How can a small helical protein complement a broad surface of strands and loops where acidic and basic side chains lie among polar and hydrophobic ones? Covering such a surface strips water from its charged groups, a cost that new interactions must repay. The target here is an outer membrane protein from the Telluria group, and the design is a 92-residue minibinder.

Target sequence: MTRSSPARALLAILIGIPALPAHAGDANTDQPPRAAIDSLLGSKTEVTVGVALSAATRYPGADTGSVLRPIPVLSIQRGVLFADTTRGAGLQYQSSTGFYISQSFSYDRGRLERNSGWRPGSSRLAGMGDVPGSPTARTLIAQQLQPWLTASAEMELALRDDARRNRYRTGVELVPLRSAADIIAVDIDAWWGDGRYNQAYFGVTPAQAAQTRFAVAHPGSGMYVRSAGLSWEHHLDAHWSSTLQLTITRYVGDVSDSPVVARRTSAGATAAITYSY

Starting binder sequence: RAEDTQRLQLMGFQASDVAARLRVPYPFMSLGERRAYYGSYLVMLRQARPFLDEPRDAGDDDPDYRFYRERVRQLLTEIAGHFGADPDLFAD

In silico complex, binder last:
Amino acid sequence: MTRSSPARALLAILIGIPALPAHAGDANTDQPPRAAIDSLLGSKTEVTVGVALSAATRYPGADTGSVLRPIPVLSIQRGVLFADTTRGAGLQYQSSTGFYISQSFSYDRGRLERNSGWRPGSSRLAGMGDVPGSPTARTLIAQQLQPWLTASAEMELALRDDARRNRYRTGVELVPLRSAADIIAVDIDAWWGDGRYNQAYFGVTPAQAAQTRFAVAHPGSGMYVRSAGLSWEHHLDAHWSSTLQLTITRYVGDVSDSPVVARRTSAGATAAITYSY
Amino acid sequence: RAEDTQRLQLMGFQASDVAARLRVPYPFMSLGERRAYYGSYLVMLRQARPFLDEPRDAGDDDPDYRFYRERVRQLLTEIAGHFGADPDLFAD
């Protein structure tokens, strides 16, 4: 179902603080005293702070009630250090040869069996029990191998002893056309879960089945979803371009048979004509 | 210019990470995670705006600069499409 929905306006109040040049010990009339530390951290700090408001369902597949939620927005970057609301906080490194790595702490919010104003959940899951939240450790690597090929991999490890569920991603970006007039890119991703991850989110135990409408499901570890994206941008002139975006995503493996999965295949398309001053 | 090119490549890695996660519809990503990625999208858009507001032929003398800028534009456009096309994320 790819019909565009007009008027999905969200009220977003975003208070940005401009990037500030920062220098350790900036009283120098002759020589900077901390050049080595400054080279590691850089001279620019980028900060954005704000609150966005959104209205959303309590979990995917929920057909009841929207909840208005404030979304805190925080992003801080300086050199190898970062903190933001999606990646968490950690260290990153980028080389001049197209390599990127980050190591950070974030969290997985889990899923409740009841309606909640603060966490995902729905009373339709009553009898399933909660999926507890957990802090996570994330590692992301990416390498541009050729001008037309970039590979990436990610792991996210849950750190709580009673919630040790882990997931992984591999990704490939292909750029079959890279010219002044046209850029075509294809992005292919696969996601993998260990047994605890796939069972926590897509499994139904016999005890859960006895208390719900769901049939028993015991998905094993393995790949649980694949996705692909196609992007085409055509440069019309100095100010105008057109864009086509296509995506397709499919749950695979044992997870695709779980009664928790409402839709096994999703597809989307977006077309735009844009102007730049 | 070398710093701007490297900055654009970094923005591309960050946007690619967000795009990869948004291509997976819930329940693989909790609703709260999707909302956090909307906030990240707003930040990425603000940070990219000075580059994306340039004429599209700006930087034609540096193919890498132009490519990374346009890849960031493509990825942010895809991300915006995910938010616009997902009625469960924002509730109608």
């Amino acid at each position: 179902m790819t019909r565009s929905s007009p008027a999905r306006a969200l009220l977003a109040i975003l208070i940005g603080i401009p990037a500030l040049p920062a220098h350790a010990g900036d009283a120098n009339t002759d020589q900077p005293p901390r050049a080595a530390i400054d080279s590691l951290l850089g001279s620019k700090t980028e900060v954005t702070v704000g609150v966005a408001l959104s209205a959303a369902t309590r979990y995917p597949g929920a057909d009841t009630g929207s909840v208005l939620r404030p979304i805190p927005v925080l992003s801080i970057q300086r050199g190898v250090l970062f903190a933001d609301t999606t990646r968490g906080a950690g260290l990153q490194y980028q080389s001049s040869t197209g390599f990127y790595i980050s190591q950070s702490f974030s969290y997985d919010r889990g899923r409740l069996e009841r309606n909640s104003g603060w966490r995902p959940g729905s009373s339709r899951l009553a009898g399933m029990g909660d999926v507890p939240g957990s802090p996570t450790a994330r590692t992301l690597i990416a390498q541009q191998l050729q001008p037309w090929l970039t590979a990436s991999a990610e792991m996210e490890l849950a750190l709580r002893d009673d919630a040790r569920r882990n997931r992984y991603r591999t990704g490939v970006e292909l750029v079959p056309l890279r010219s002044a007039a046209d850029i075509i890119a294809v992005d292919i991703d696969a996601w993998w879960g260990d047994g605890r991850y796939n069972q926590a989110y897509f499994g139904v135990t016999p005890a859960q089945a006895a208390q719900t409408r769901f049939a028993v499901a015991h998905p094993g570890s393995g790949m649980y979803v694949r996705s692909a994206g196609l992007s085409w941008e055509h440069h019309l002139d100095a100010h105008w371009s057109s864009t086509l975006q296509l995506t397709i995503t499919r749950y695979v493996g044992d997870v695709s048979d779980s009664p928790v999965v409402a839709r096994r295949t999703s597809a989307g398309a977006t077309a735009a004509i844009t102007y730049s001053y | 210019r070398a710093e701007d090119t490297q900055r654009l490549q970094l923005m591309g890695f960050q946007a690619s990470d967000v795009a990869a996660r948004l291509r997976v519809p819930y329940p693989f990503m909790s609703l709260g995670e999707r909302r956090a990625y909307y906030g990240s999208y707003l930040v990425m858009l603000r940070q990219a705006r000075p580059f994306l507001d340039e004429p599209r032929d700006a930087g034609d003398d540096d193919p890498d600069y132009r490519f990374y800028r346009e890849r960031v534009r493509q990825l942010l456009t895809e991300i915006a499409g995910h938010f616009g096309a997902d009625p469960d994320l924002f509730a109608d």

All structures and binding outcomes described here are computed predictions, not measurements. Each trial mutates the template, meaning the best binder so far, and its mutations are carried forward only if the result ranks higher.

What does P25D, in the binder's first helix, do to the starting design?

The design ranks higher and becomes the template. Proline lay against the target's Thr249 and Tyr251, with a backbone hydrogen bond to the latter, whereas aspartate forms a salt bridge with target Arg167. The pose shifts, and binder Ser30 and Gly32 gain hydrogen bonds to the backbone of a target loop. Both the charge pair and the repositioning may contribute.

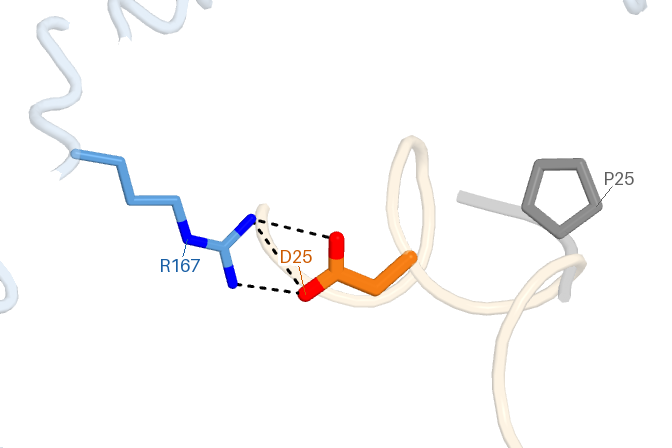
P25D is shown near target Arg167, with the old binder laid onto the new pose, the old side chain gray, the new one orange and the target blue. Throughout, dashed lines are the polar contacts of just the one model drawn; only those that persist from model to model count as bonds in the text.

How does S40L, in the second helix, fare?

It ranks about the same. Serine touched target Thr86, and leucine reaches both Thr86 and Asp84. The added nonpolar bulk may gain little from such polar neighbors.

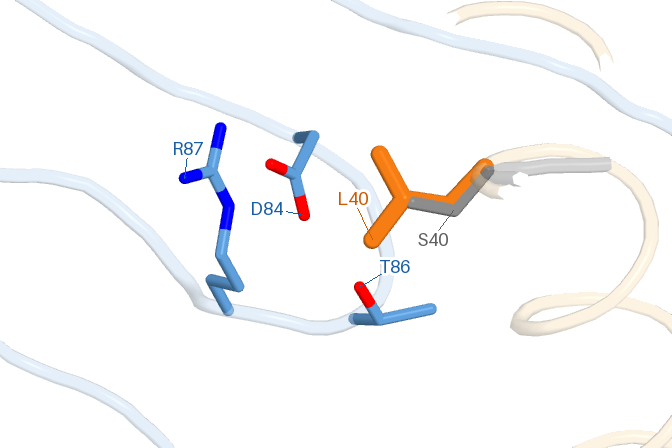
S40L is shown with target Asp84, Thr86 and Arg87.

What happens when A58D, in a loop, accompanies E70S, in the third helix?

The pair ranks higher and joins P25D in the template. Binder position 58 has no lasting target contact before or after. At position 70, glutamate sat near the target's similarly charged Glu233, while serine hydrogen-bonds to that residue and still rests on target Ile183. Trading repulsion for a hydrogen bond is a plausible explanation, although neither mutation is tested alone.

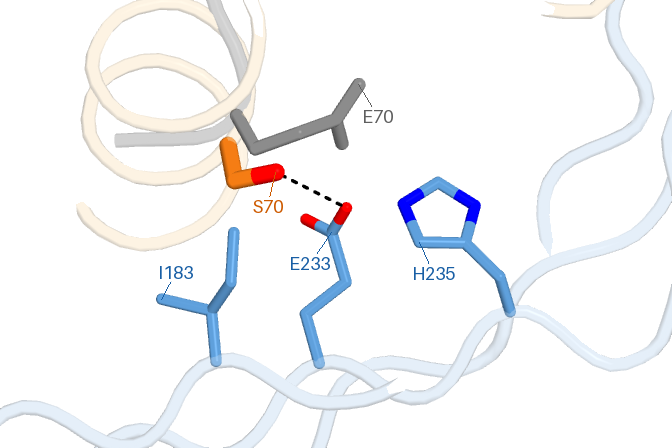
E70S is shown with target Ile183, Glu233 and His235.

Does S30A, in the loop after the first helix, change the ranking?

The ranking hardly moves. Alanine gives up serine's hydrogen bond to the backbone of target Trp118, but stays against Trp118 and Arg119 and also meets Pro120. That hydrogen bond appears dispensable.

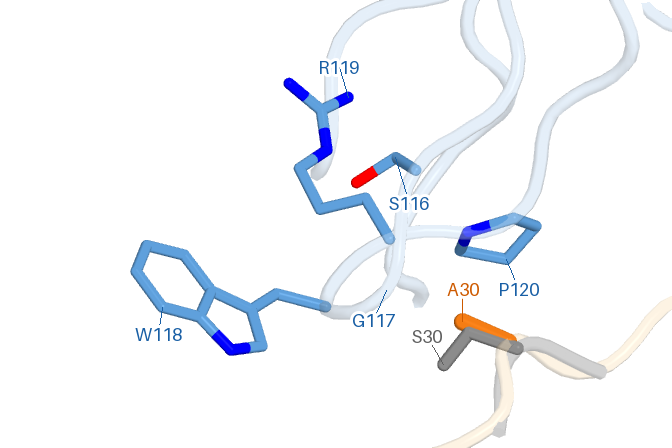
S30A is shown beside the target loop from Ser116 to Pro120.

What follows from L10G in the first helix together with F90R in the binder's tail?

This design ranks lower. Binder Leu10 nestled against target Gln94 and Tyr100, but glycine only grazes Gln94. Binder Phe90 covered target Ser54, Arg69 and Ile71, with a backbone hydrogen bond to Arg69, while arginine finds no stable partner. Either loss could matter, as could glycine's tendency to destabilize a helix.

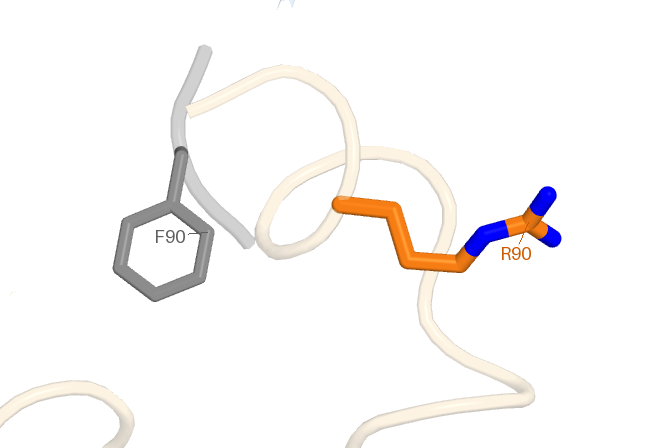
F90R is shown with the old binder laid onto the new pose and no target residue near enough to draw.

How does the template respond to R7V, early in the first helix?

It ranks far lower. Arginine formed a salt bridge with target Glu46, and the short, uncharged valine makes no consistent target contact. Distant contacts between binder Arg56 and target Ala238 also disappear. The salt bridge probably anchors this end of the helix, though valine's poor fit to helices may add to the cost.

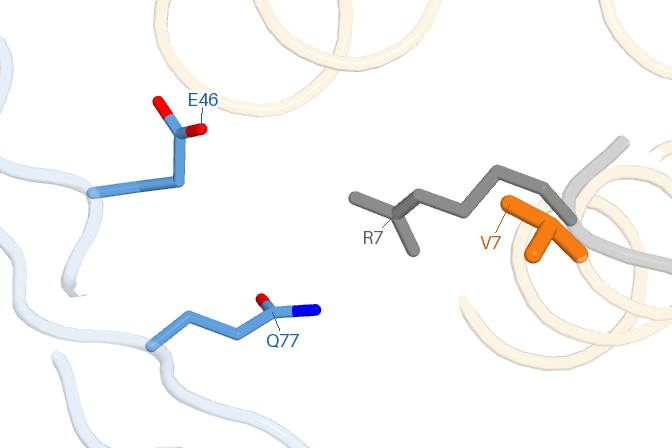
R7V is shown with target Glu46 and Gln77.

What if S40L is combined with R56F, in the loop before the third helix?

The result is roughly level with the template. Binder position 40 exchanges its hydrogen bond and packing with target Thr86 for contact with Arg87. Phenylalanine at 56 retains arginine's packing and backbone hydrogen bond with target Ala238 and adds contact with His235.

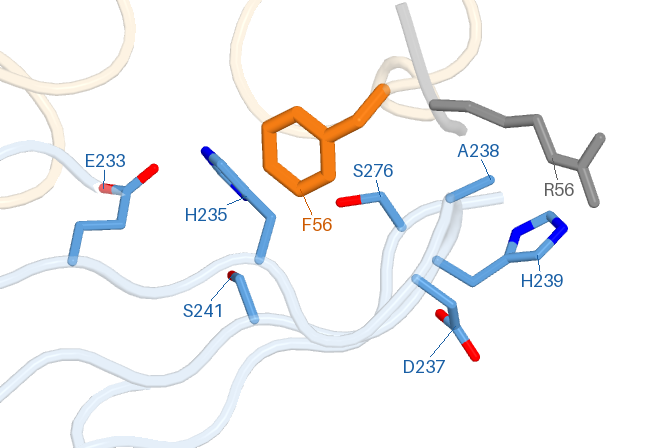
R56F is shown with target residues including Glu233, His235, Ala238 and Ser276.

And what does R56F do alone?

There is again little change in rank. The ring lies against target Ala180, His235 and Ala238, and the hydrogen bond to Ala238 survives. That bond joins two backbones, which may explain why such different side chains serve equally well.

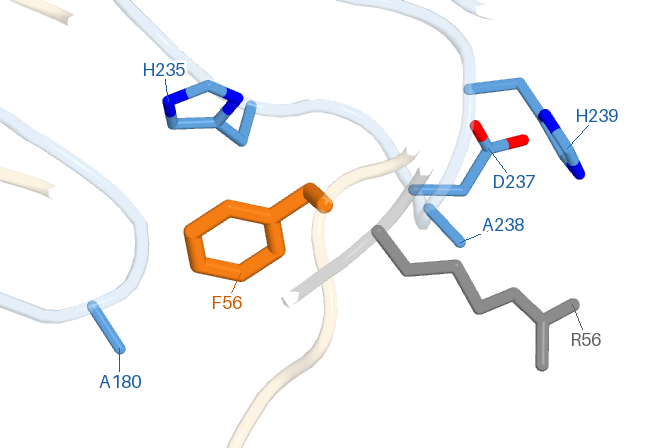
R56F is shown with target Ala180, His235, Asp237, Ala238 and His239.

Where do L31F, at the start of the second helix, and F90M leave the design?

They leave it ranking lower. Binder Leu31 only brushed target Gly117, and phenylalanine there gains a backbone hydrogen bond to it. Methionine at 90, however, loses the hold on target Ser54, Arg69 and Ile71. A flexible hydrophobic chain may be a poor substitute for the ring, but a cost from L31F cannot be excluded.

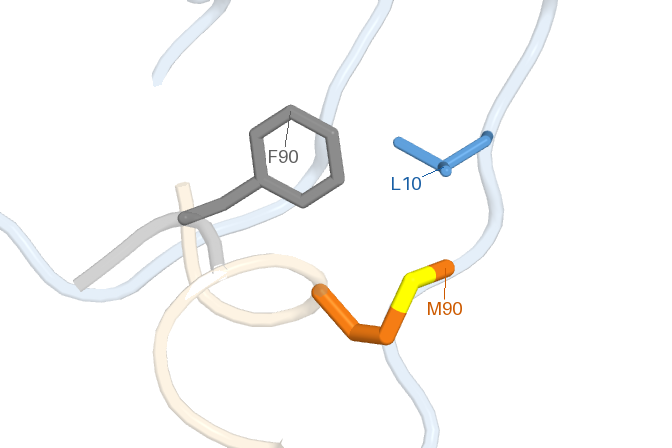
F90M is shown with target Leu10, the old binder being laid onto the new pose.

What comes of pairing S30A with L45R in the second helix?

The rank is essentially unchanged. Alanine again drops the hydrogen bond while staying against target Trp118 and Arg119. Neither leucine nor arginine at binder position 45 steadily engages the target, so the new charge seems to have little to act on.

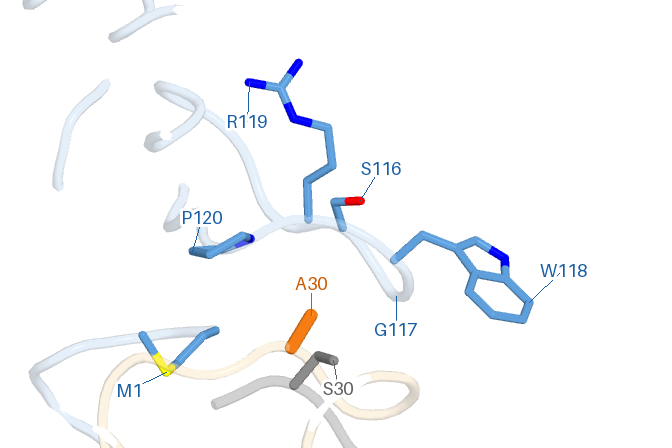
S30A is shown with target Met1 and the loop from Ser116 to Pro120.

How do R23L, in the first helix, and F90V perform together?

The combination ranks lower. Binder Arg23 made salt bridges with target Asp187 and Asp189 and a backbone hydrogen bond to Thr249, whereas leucine merely rests on Ser227 and Thr247. Valine at 90 touches target Ala56 in place of phenylalanine's usual partners. Lost charge pairing and lost ring packing are both credible causes, and this trial cannot separate them.

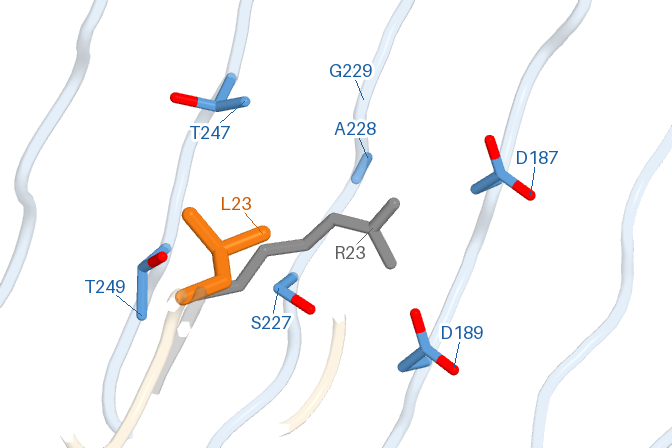
R23L is shown with target residues including Asp187, Asp189, Ser227, Thr247 and Thr249.

What is the effect of L45R and R56F in one design?

It ranks about even with the template. Binder position 45 still lacks a regular partner, and Phe56 keeps the backbone bond to target Ala238 while reaching Ala180 and His235. Once more, the extra contact brings no evident gain in predicted binding.

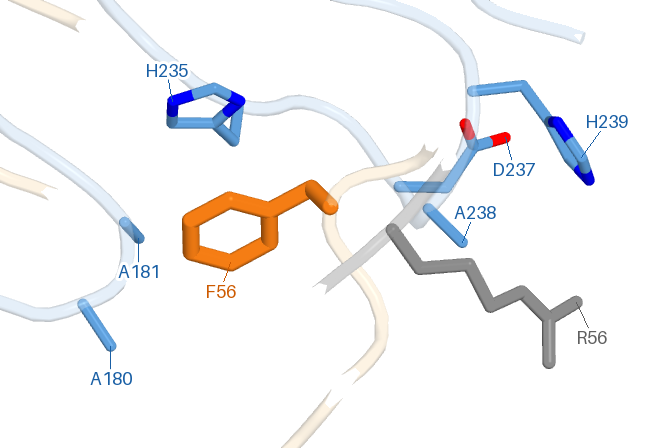
R56F is shown with target residues including Ala180, Ala181, His235 and Ala238.

How does F28D, at the end of the first helix, compare with the template?

The two rank much alike. Phenylalanine leaned on target Tyr251, while aspartate only skims Tyr251 and Pro120. Despite the sharp change in chemistry, this particular ring appears to contribute little in the current pose.

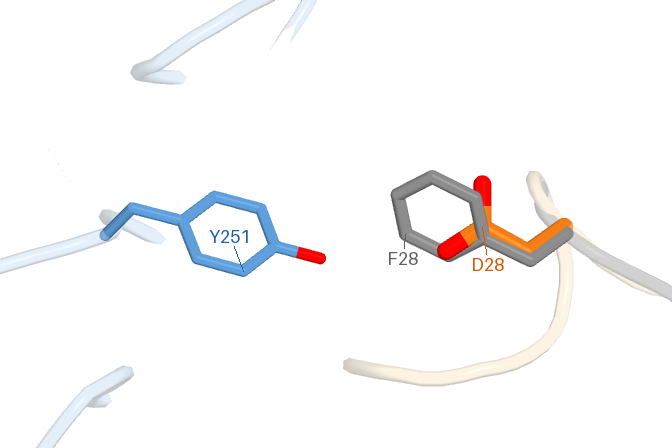
F28D is shown with target Tyr251.

What does S40L do by itself, now that the template carries A58D and E70S?

The ranking holds steady. Serine's hydrogen bond and packing with target Thr86 give way to leucine's contacts with Asp84 and Arg87. This binder position seems to accept either residue.

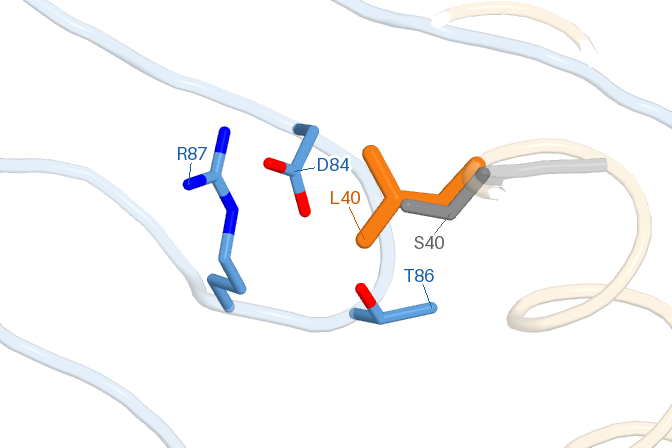
S40L is shown beside target Asp84, Thr86 and Arg87.

Does E54T, in the loop after the second helix, make a difference?

It makes no appreciable difference to the rank. Glutamate had only glancing contact with target Ser276 and Tyr277, and threonine just reaches Ser276, as suits a position on the fringe of the interface.

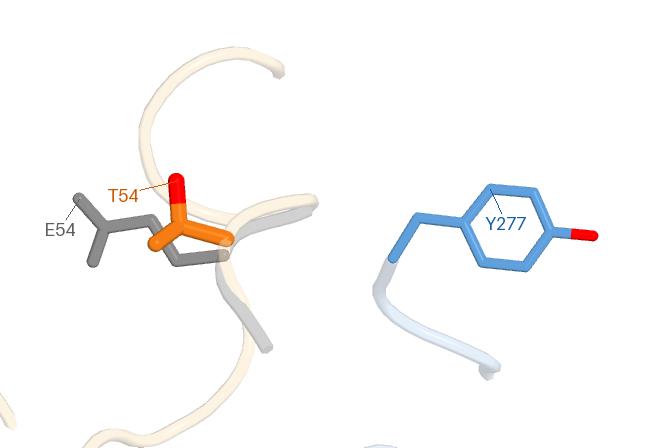
E54T is shown with target Tyr277.

What happens with A20E, in the first helix?

The design ranks far lower. Alanine fitted against target Arg169. Glutamate forms a salt bridge with that arginine, but also brings its negative charge close to target Glu154 and Asp189. The pose shifts, and binder Phe90 loses its backbone hydrogen bond to target Arg69. Repulsion and added bulk probably outweigh the new charge pair.

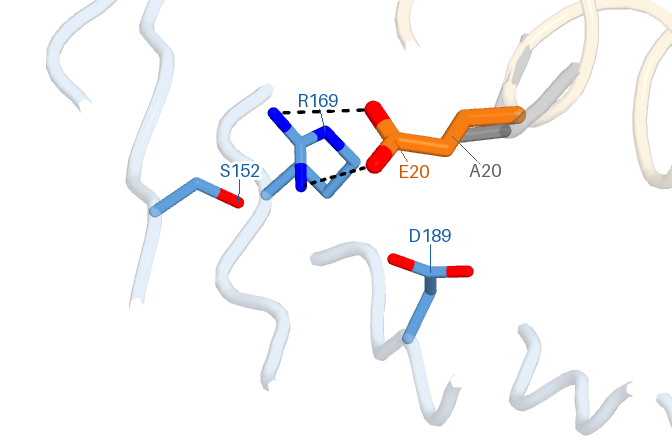
A20E is shown with target Ser152, Arg169 and Asp189.

How does F13L, in the first helix, fare alongside S30L?

The pair ranks on a par with the template. Leucine at binder position 13 keeps contact with target Tyr100 but loses Ala142. Leucine at 30 leaves target Trp118 and Arg119 for Arg111 and Leu112. Elsewhere, binder Gln14 and Gly32 lose hydrogen bonds while Val24 gains one, so the changes may offset each other.

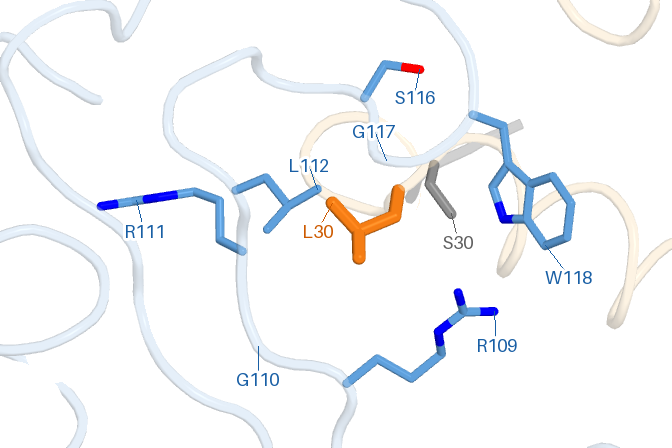
S30L is shown with target residues including Arg109, Arg111, Leu112 and Trp118.

The best design overall carries P25D, A58D and E70S. It ranks far higher than the starting binder, and its interface is predicted with confidence.

Final binder sequence: RAEDTQRLQLMGFQASDVAARLRVDYPFMSLGERRAYYGSYLVMLRQARPFLDEPRDDGDDDPDYRFYRSRVRQLLTEIAGHFGADPDLFAD

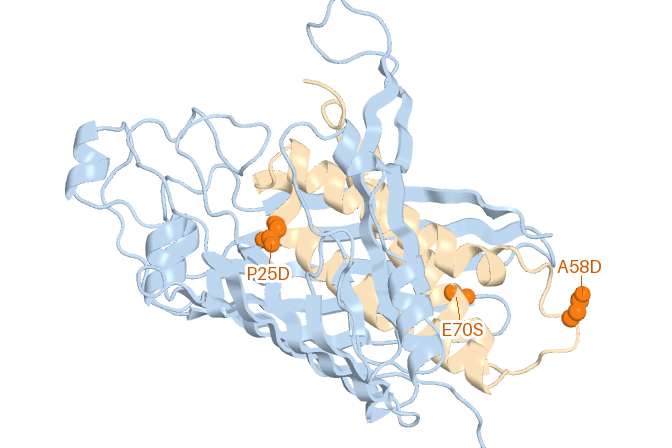
The final complex is shown with the target pale blue, the binder pale orange and the side chains changed by P25D, A58D and E70S as orange spheres.

Against this target, the predictions favor charges matched to their whole neighborhood. The clearest cases are arginine at binder position 7, facing target Glu46, and aspartate at 25, facing target Arg167. Binder position 20 is better as a small, neutral alanine than as glutamate, probably because acids flank target Arg169. Paired mutations give less direct support for binder Arg23 beside target Asp187 and Asp189, and for a neutral hydrogen-bonding serine at 70 beside target Glu233.

The favored packing, also inferred from paired mutations, places binder Leu10 on target Gln94 and Tyr100, and binder Phe90 on target Ser54, Arg69 and Ile71. The modelled interface further includes binder Arg21, Phe67 and Arg71, whose importance is untested. Binder positions 13, 28, 30, 40, 45, 54 and 56 tolerate the substitutions tried, without clear benefit. The predictions argue against removing the salt-bridging arginines at 7 and 23, giving up the packing at 10 and 90, or placing an acid among the target's acids, even where it gains a salt bridge.